Side-chain swaps in a minibinder against a Devosia DUF86 protein

The target is a DUF86 domain-containing protein from an unclassified Devosia.

Target sequence: MIDERLAVYLDVMKDASAHAMAFVEGLSKDEFLRDEKTKAAVAMCFIRIGEGTARIEQRLPDFIAGHPDWPWNEIRAMRNRSAHDYEQLNFDTIWVTLHTSVPRLYALIDALGPLDPRDHSGS

Starting minibinder sequence: SVEEAIKAFVKQLNPEELKFFKELFKLFAKGSPYVEKGLITKEEFEEDLKLFLDVMKAVIKKLRKQ

The two are predicted to dock like this:
Amino acid sequence: MIDERLAVYLDVMKDASAHAMAFVEGLSKDEFLRDEKTKAAVAMCFIRIGEGTARIEQRLPDFIAGHPDWPWNEIRAMRNRSAHDYEQLNFDTIWVTLHTSVPRLYALIDALGPLDPRDHSGS
Amino acid sequence: SVEEAIKAFVKQLNPEELKFFKELFKLFAKGSPYVEKGLITKEEFEEDLKLFLDVMKAVIKKLRKQ
């Protein structure tokens, strides 16, 4: 059973990963780098992923220890790229991450199955 | 409060900028139901909103320079 806080953090990260991939679908790298609105949208997704990652590391370290096969170095790198200074973001690096670590993170979270904390899902 | 800061910031936006702001705000709005259910703290949600606002300020500034 997944901790309810963990499920929320992972759900937000999965959603942000999906949106990030969707925002750049069909774009070349040059089209991405020229599109300030798309770059801003992707940066927001990376911020969501980064904060979720930091919260898991800080509040739920047993999850980290229990999943040694997850690419924690790459996940931490995404947090670092979500730096709070937009003007200093490296969008060349973000482009690479969108096509490597982001799809991998999405797949890892998706493989855990439904993230449905029971108390707030009341259908 | 961060909510007051957001309200002040949105008053400075033209209609196109406001529309863009609202589109990106949806990425952070997912957290609000979780706060009401106690699954994330109000402090965590306010941290998220502060980050969102800081980035939006930088983005709008950059868009206006182009």

Nothing here has been measured; both the structures and the outcomes are computed predictions.

The first mutant puts isoleucine in place of Val55 and valine in place of Leu63, both in the binder's third helix. The pair is predicted to reduce affinity relative to the start. Ile55 meets the same target residues as valine (Met44, Ile47 and Tyr86), so its extra carbon finds no new partner, while the shorter Val63 only grazes target Glu36. Either swap could be responsible, and neither is kept.

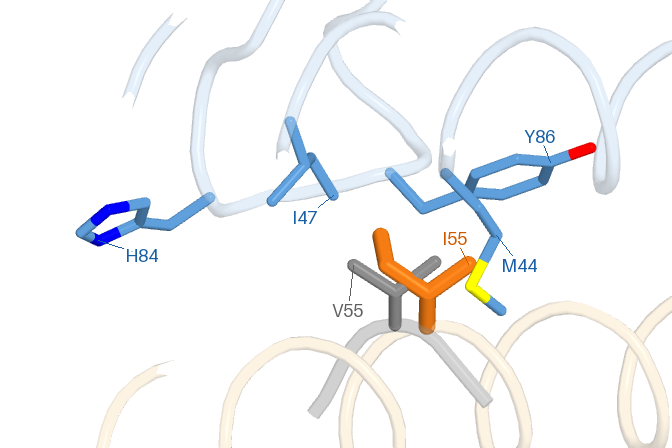
Isoleucine in place of Val55, with the old side chain gray, the new one orange, and target Met44, Ile47, His84 and Tyr86 blue. In every panel, a dashed line is a polar contact in that particular model; some don't hold up in repeat predictions, and the text doesn't count them.

Asparagine in place of Asp48 and tyrosine in place of Lys62, on the same helix, are likely a setback for predicted binding. Asp48 forms salt bridges with target Arg48 and Arg55, which a neutral amide cannot do. Tyr62 lies against target Glu36, Tyr86 and Glu87 but gives up lysine's bridge to Glu36. The added packing apparently does not repay the lost charge pairs.

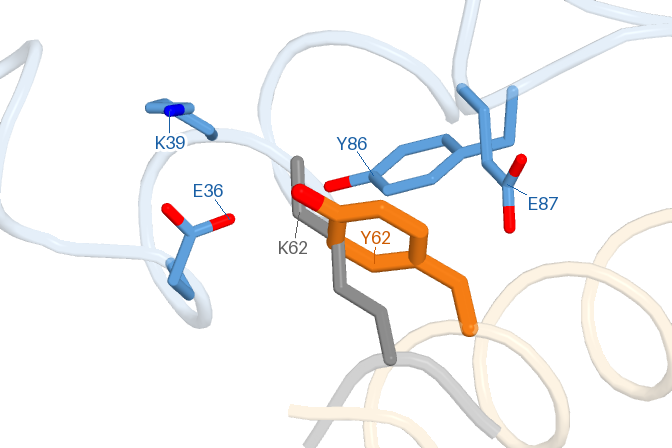
Tyrosine in place of Lys62, with target Glu36, Lys39, Tyr86 and Glu87.

In the binder's second helix, the mutant with aspartate in place of Glu16 and methionine in place of Phe28 shows essentially unchanged binding in the model. The shorter Asp16 loses a salt bridge to target Lys37. Met28 lets go of target Met44 and Ile47 but still rests on Arg48, and binder Leu27 picks up target Phe23. The losses seem tolerable, but the start remains the best design so far.

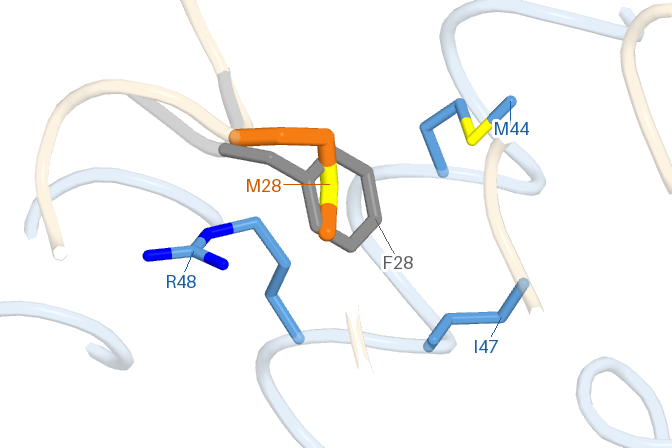
Methionine in place of Phe28, beside target Met44, Ile47 and Arg48.

With histidine in place of Phe20 and phenylalanine in place of Tyr34, also in the second helix, predicted affinity falls far behind the best design so far. The more polar His20 keeps target Lys37 but leaves Ala40. Phe34 touches target Val12 as well as Val8, yet lacks the hydroxyl that hydrogen-bonds to Asp11. The disturbance spreads: binder Lys30 moves its salt bridge from target Asp11 to Asp15, and binder Phe28 comes off target Met44 and Arg48.

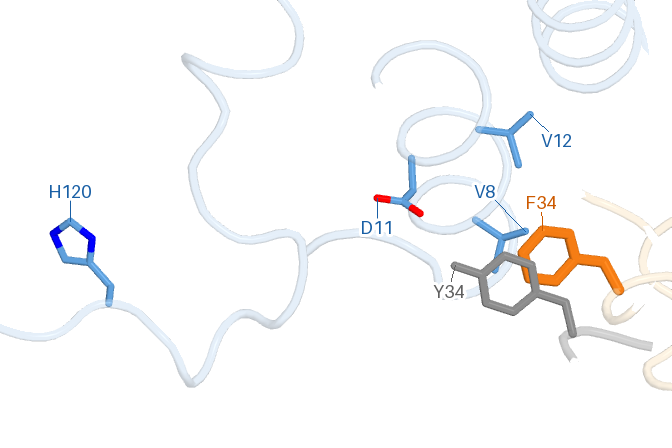
Phenylalanine in place of Tyr34, near target Val8, Asp11 and Val12.

Glutamine in place of Phe28, paired with tyrosine in place of Phe52 in the third helix, is computed to lower affinity. Tyr52 keeps target Met44 and adds Ile47, but Gln28 merely brushes target Arg48, where the ring covers all three. Binder Asp48 also loses its bridge to target Arg48. A polar amide is plausibly a poor cover for this largely greasy patch.

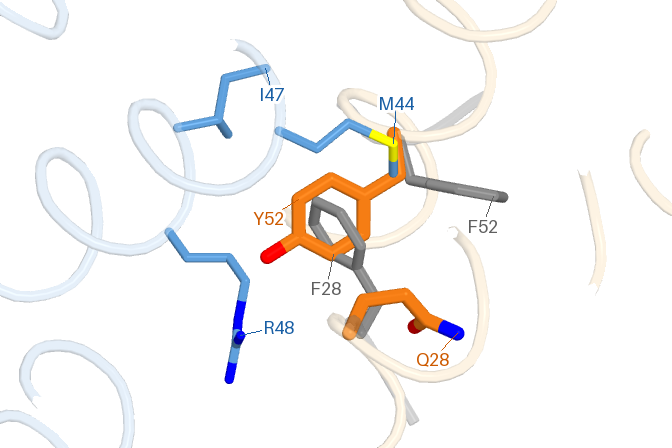
Glutamine in place of Phe28 and tyrosine in place of Phe52, with target Met44, Ile47 and Arg48.

Methionine in place of Ile40, in the loop between those helices, plus aspartate in place of Glu47 in the third helix, is predicted to be a wash. Neither side chain at position 40 makes more than glancing contact with the target. Asp47 loses the salt bridge to target Arg55 but also escapes the like charge of target Glu51, so the two effects may cancel.

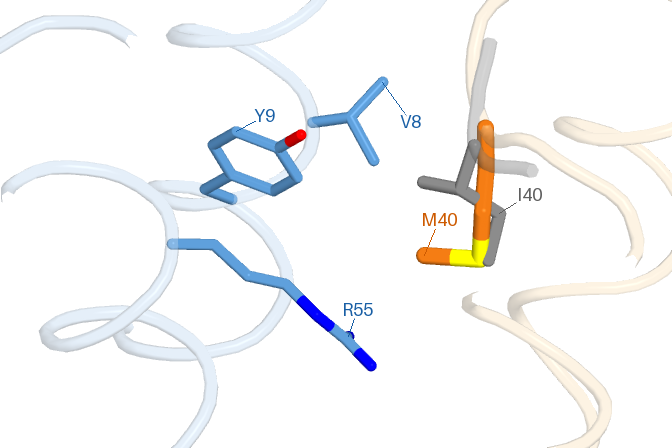
Methionine in place of Ile40, near target Val8, Tyr9 and Arg55.

The mutant with threonine in place of Phe52 and leucine in place of Lys62 shows much poorer modelled binding. Thr52 still reaches target Met44, while Leu62 abandons the bridge to target Glu36 for Tyr86 and Glu87. On the neighboring binder helix, Phe20 loses target Ala40 and Phe28 loses target Ile47. Perhaps the Phe52 ring helps hold that helix in position, though its effect is not isolated here.

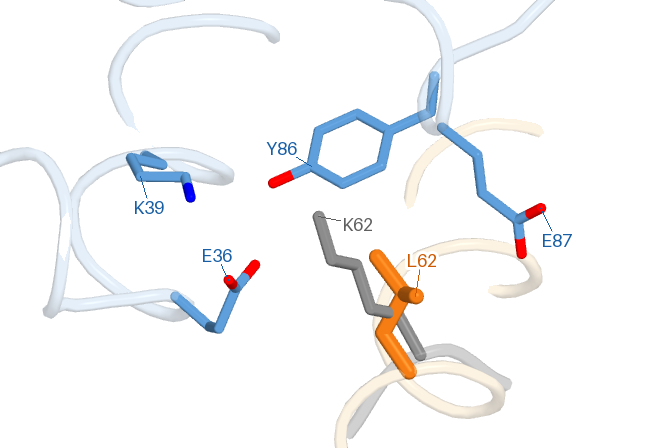
Leucine in place of Lys62, with target Glu36, Lys39, Tyr86 and Glu87.

The affinity expected from valine in place of Leu24 and phenylalanine in place of Leu27, midway along the second helix, trails that of the best design so far. Leu24 spans target Ala40, Ala41 and Met44, whereas valine reaches only Met44. Phe27 sits on target His19 just as leucine does. Small alanines leave room for a partner to fill, and valine is probably too short for the job.

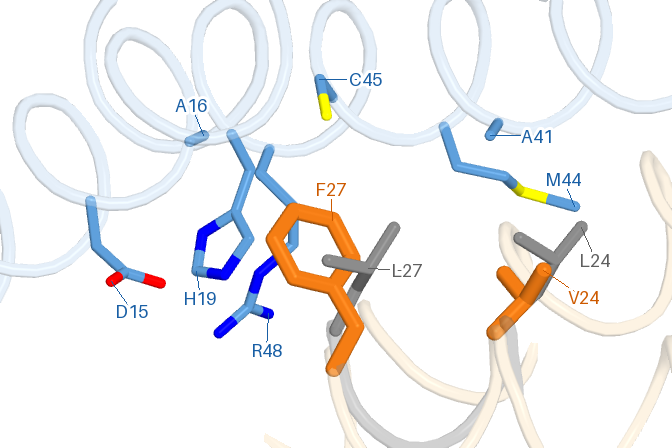
Valine in place of Leu24 and phenylalanine in place of Leu27, with target residues including His19, Ala41 and Met44.

Leucine in place of Phe28 with asparagine in place of Leu63 is predicted to cut affinity sharply. Leu28 hardly reaches target Arg48, and Asn63 only skims target Glu36. Target Met44 loses its packing with binder positions 24, 28 and 56 together. Since methionine is tolerated at 28 and stays against the arginine, reach may matter there as well as hydrophobicity.

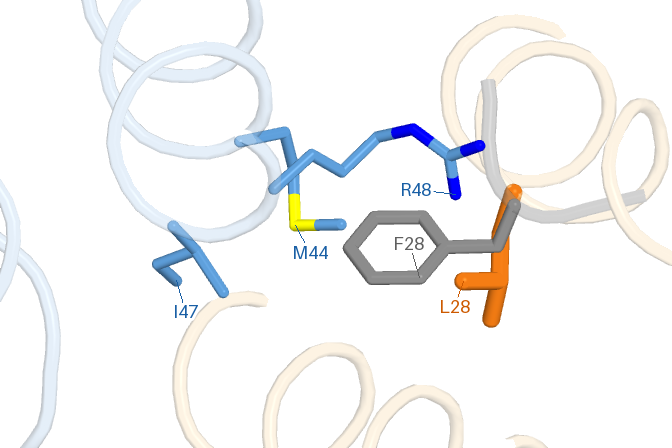
Leucine in place of Phe28, beside target Met44, Ile47 and Arg48.

Alanine in place of Lys30, in the second helix, with valine in place of Phe52 is a likely setback by the model's estimate. Lys30 lies along target Asp11, Val12 and Asp15 and pairs its charge with Asp11; alanine does none of this. Val52 keeps target Met44, but hydrogen bonds from binder Tyr34 to target Asp11 and from binder Glu44 to target Tyr9 disappear. A long, positive side chain seems to suit the acidic patch, although the smaller residue at 52 may share the blame.

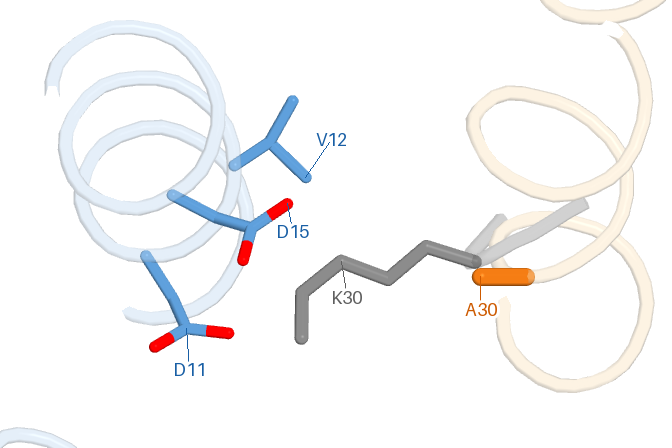
Alanine in place of Lys30, facing target Asp11, Val12 and Asp15.

The mutant with serine in place of Glu16 and methionine in place of Glu44, early in the third helix, shows poorer predicted binding. Ser16 drops the bridge to target Lys37. Met44 still lies against target Arg55 and Arg59, but loses the carboxylate's salt bridge to Arg59 and hydrogen bond to Tyr9. Position 16 has already shed its bridge without obvious cost, which makes position 44 the likelier cause.

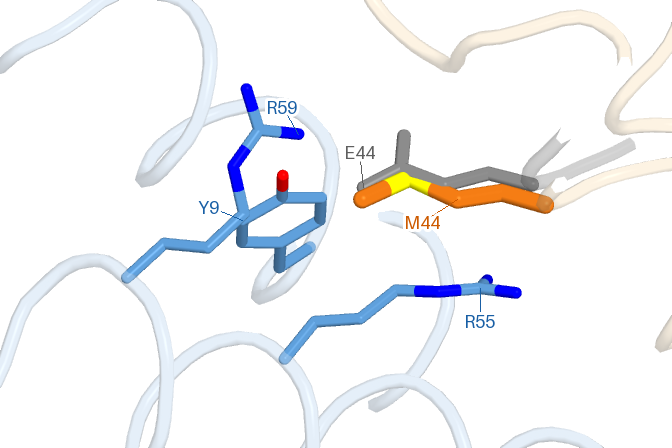
Methionine in place of Glu44, with target Tyr9, Arg55 and Arg59.

With alanine in place of Glu44 and glycine in place of Ala58, further along that helix, computed affinity falls short of the best design so far. Ala44 retains only the backbone hydrogen bond to target Arg55, which needs no particular side chain. Gly58 has no methyl group to rest on target Tyr86, and glycine may also loosen the helix.

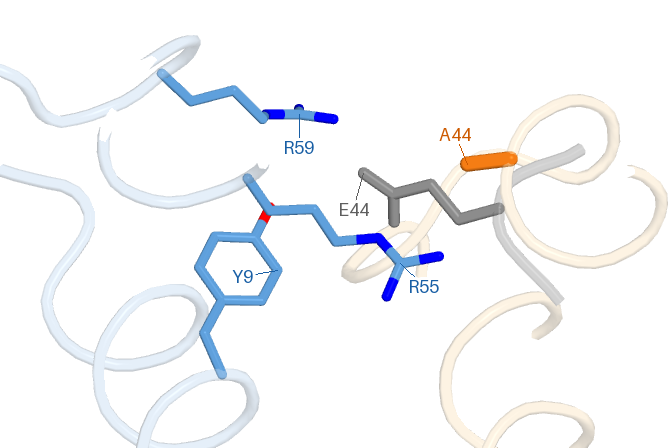
Alanine in place of Glu44, with target Tyr9, Arg55 and Arg59.

Aspartate in place of Glu16 with leucine in place of Phe20 is predicted to be roughly affinity-neutral. The bridge from position 16 to target Lys37 again looks dispensable. Leu20 stays on Lys37 and loses target Ala40, as histidine does, so that lost contact alone is unlikely to explain the large drop in the histidine mutant.

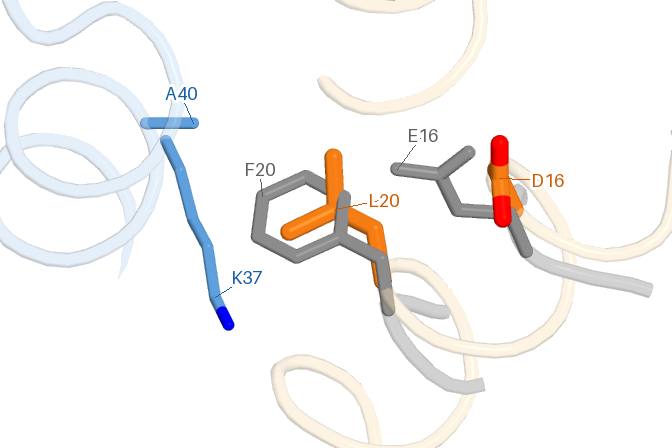
Leucine in place of Phe20 and aspartate in place of Glu16, near target Lys37 and Ala40.

Glutamine in place of Phe20 with phenylalanine in place of Glu44 is likely a major setback for modelled binding. Gln20 holds only target Lys37. Phe44 leans on target Arg55 and Arg59 but makes none of glutamate's polar bonds. The drop exceeds those of the other Glu44 mutants, hinting that position 20 prefers a nonpolar side chain. The start is still the best design so far.

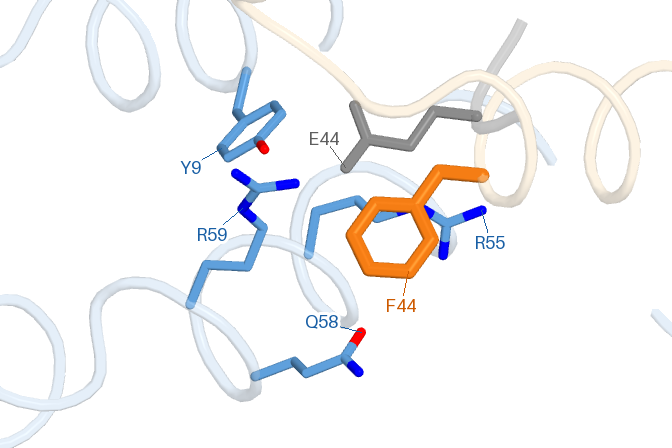
Phenylalanine in place of Glu44, with target Tyr9, Arg55, Gln58 and Arg59.

The mutant with isoleucine in place of both Leu39, in the loop, and Leu51, in the third helix, shows better predicted binding. Ile39 keeps target Glu4 and Val8 and adds Arg5 and Pro117. Ile51 keeps target Ile47 and Glu51 and adds Arg81. Binder Glu44 and Glu47 gain salt bridges to target Arg55 and Arg81 respectively, and binder Asp54 meets target Ser82. Leucine and isoleucine differ only in branching, so the gain probably comes from shape. Both swaps are carried forward.

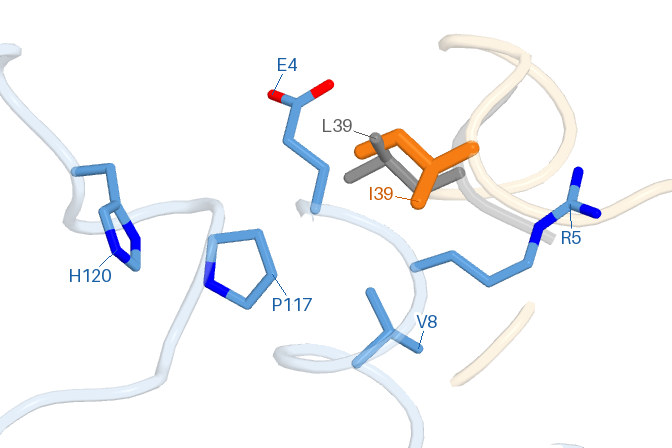
Isoleucine in place of Leu39, among target Glu4, Arg5, Val8 and Pro117.

On this new background, the affinity predicted for tyrosine in place of both Phe28 and the third helix's Phe45 about equals that of the best design so far. Tyr28 behaves like methionine, holding target Arg48 while releasing Met44 and Ile47. Position 45 has no lasting contact with the target in either form. The added hydroxyls bring no evident benefit and are not kept.

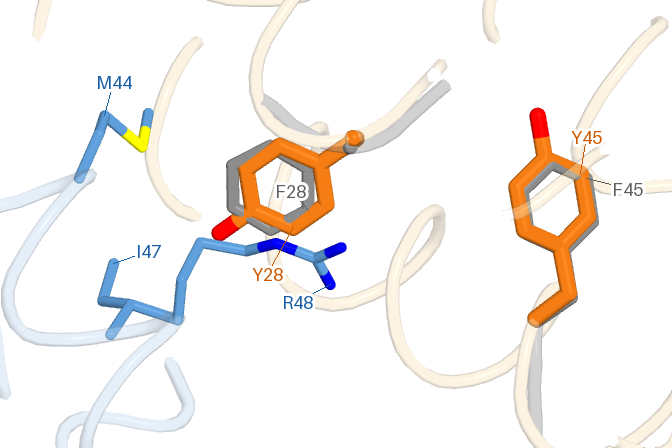
Tyrosine in place of Phe28 and Phe45, with target Met44, Ile47 and Arg48.

Proline in place of Thr41, in the loop, with valine in place of Ala58 is predicted to enhance affinity. Pro41 settles against target Arg5, where threonine has no steady partner, and may stiffen the loop. Ala58 touches only target Ala83 in this background, while valine also reaches Tyr86 and Glu87. Together they appear to outweigh the loss of binder Lys62's salt bridge to target Glu36, and both are kept.

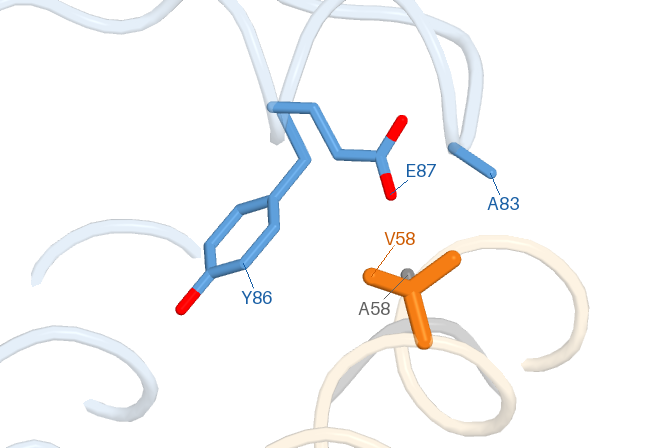
Valine in place of Ala58, against target Ala83, Tyr86 and Glu87.

The best design overall carries Ile39, Pro41, Ile51 and Val58. It is predicted to bind far better than the start, with a confidently modelled interface.

Final sequence: SVEEAIKAFVKQLNPEELKFFKELFKLFAKGSPYVEKGIIPKEEFEEDLKIFLDVMKVVIKKLRKQ

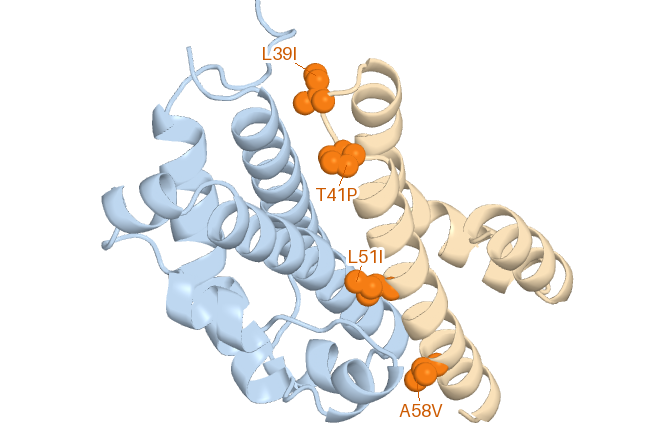
The final complex, with the target pale blue, the binder pale orange and the side chains that differ from the start as orange spheres.

The predictions favor a hydrophobic center, with binder Leu24, Phe28, Phe52, Val55 and Met56 gathered around target Met44. Position 28 seems to need enough reach to lie on target Arg48, as phenylalanine, tyrosine and methionine do, and position 20 fares best as phenylalanine or leucine. Around that center they favor complementary charges: binder Glu44 and Asp48 facing the target's Arg48, Arg55 and Arg59, and binder Lys30 facing target Asp11. The salt bridges from binder Glu16 and Lys62 look less essential.

The computed gains come with compact nonpolar residues toward the edges: binder Ile39 and Pro41 by target Glu4 and Arg5, and binder Ile51 and Val58 along the target stretch from Arg81 to Glu87. Because every swap comes in a pair, these single-position preferences are inferences. On that footing, the predictions argue against polar residues at binder position 20, leucine or glutamine at 28, smaller side chains at 24, 52 or 63, glycine at 58, and removing the charge at 30, 44 or 48.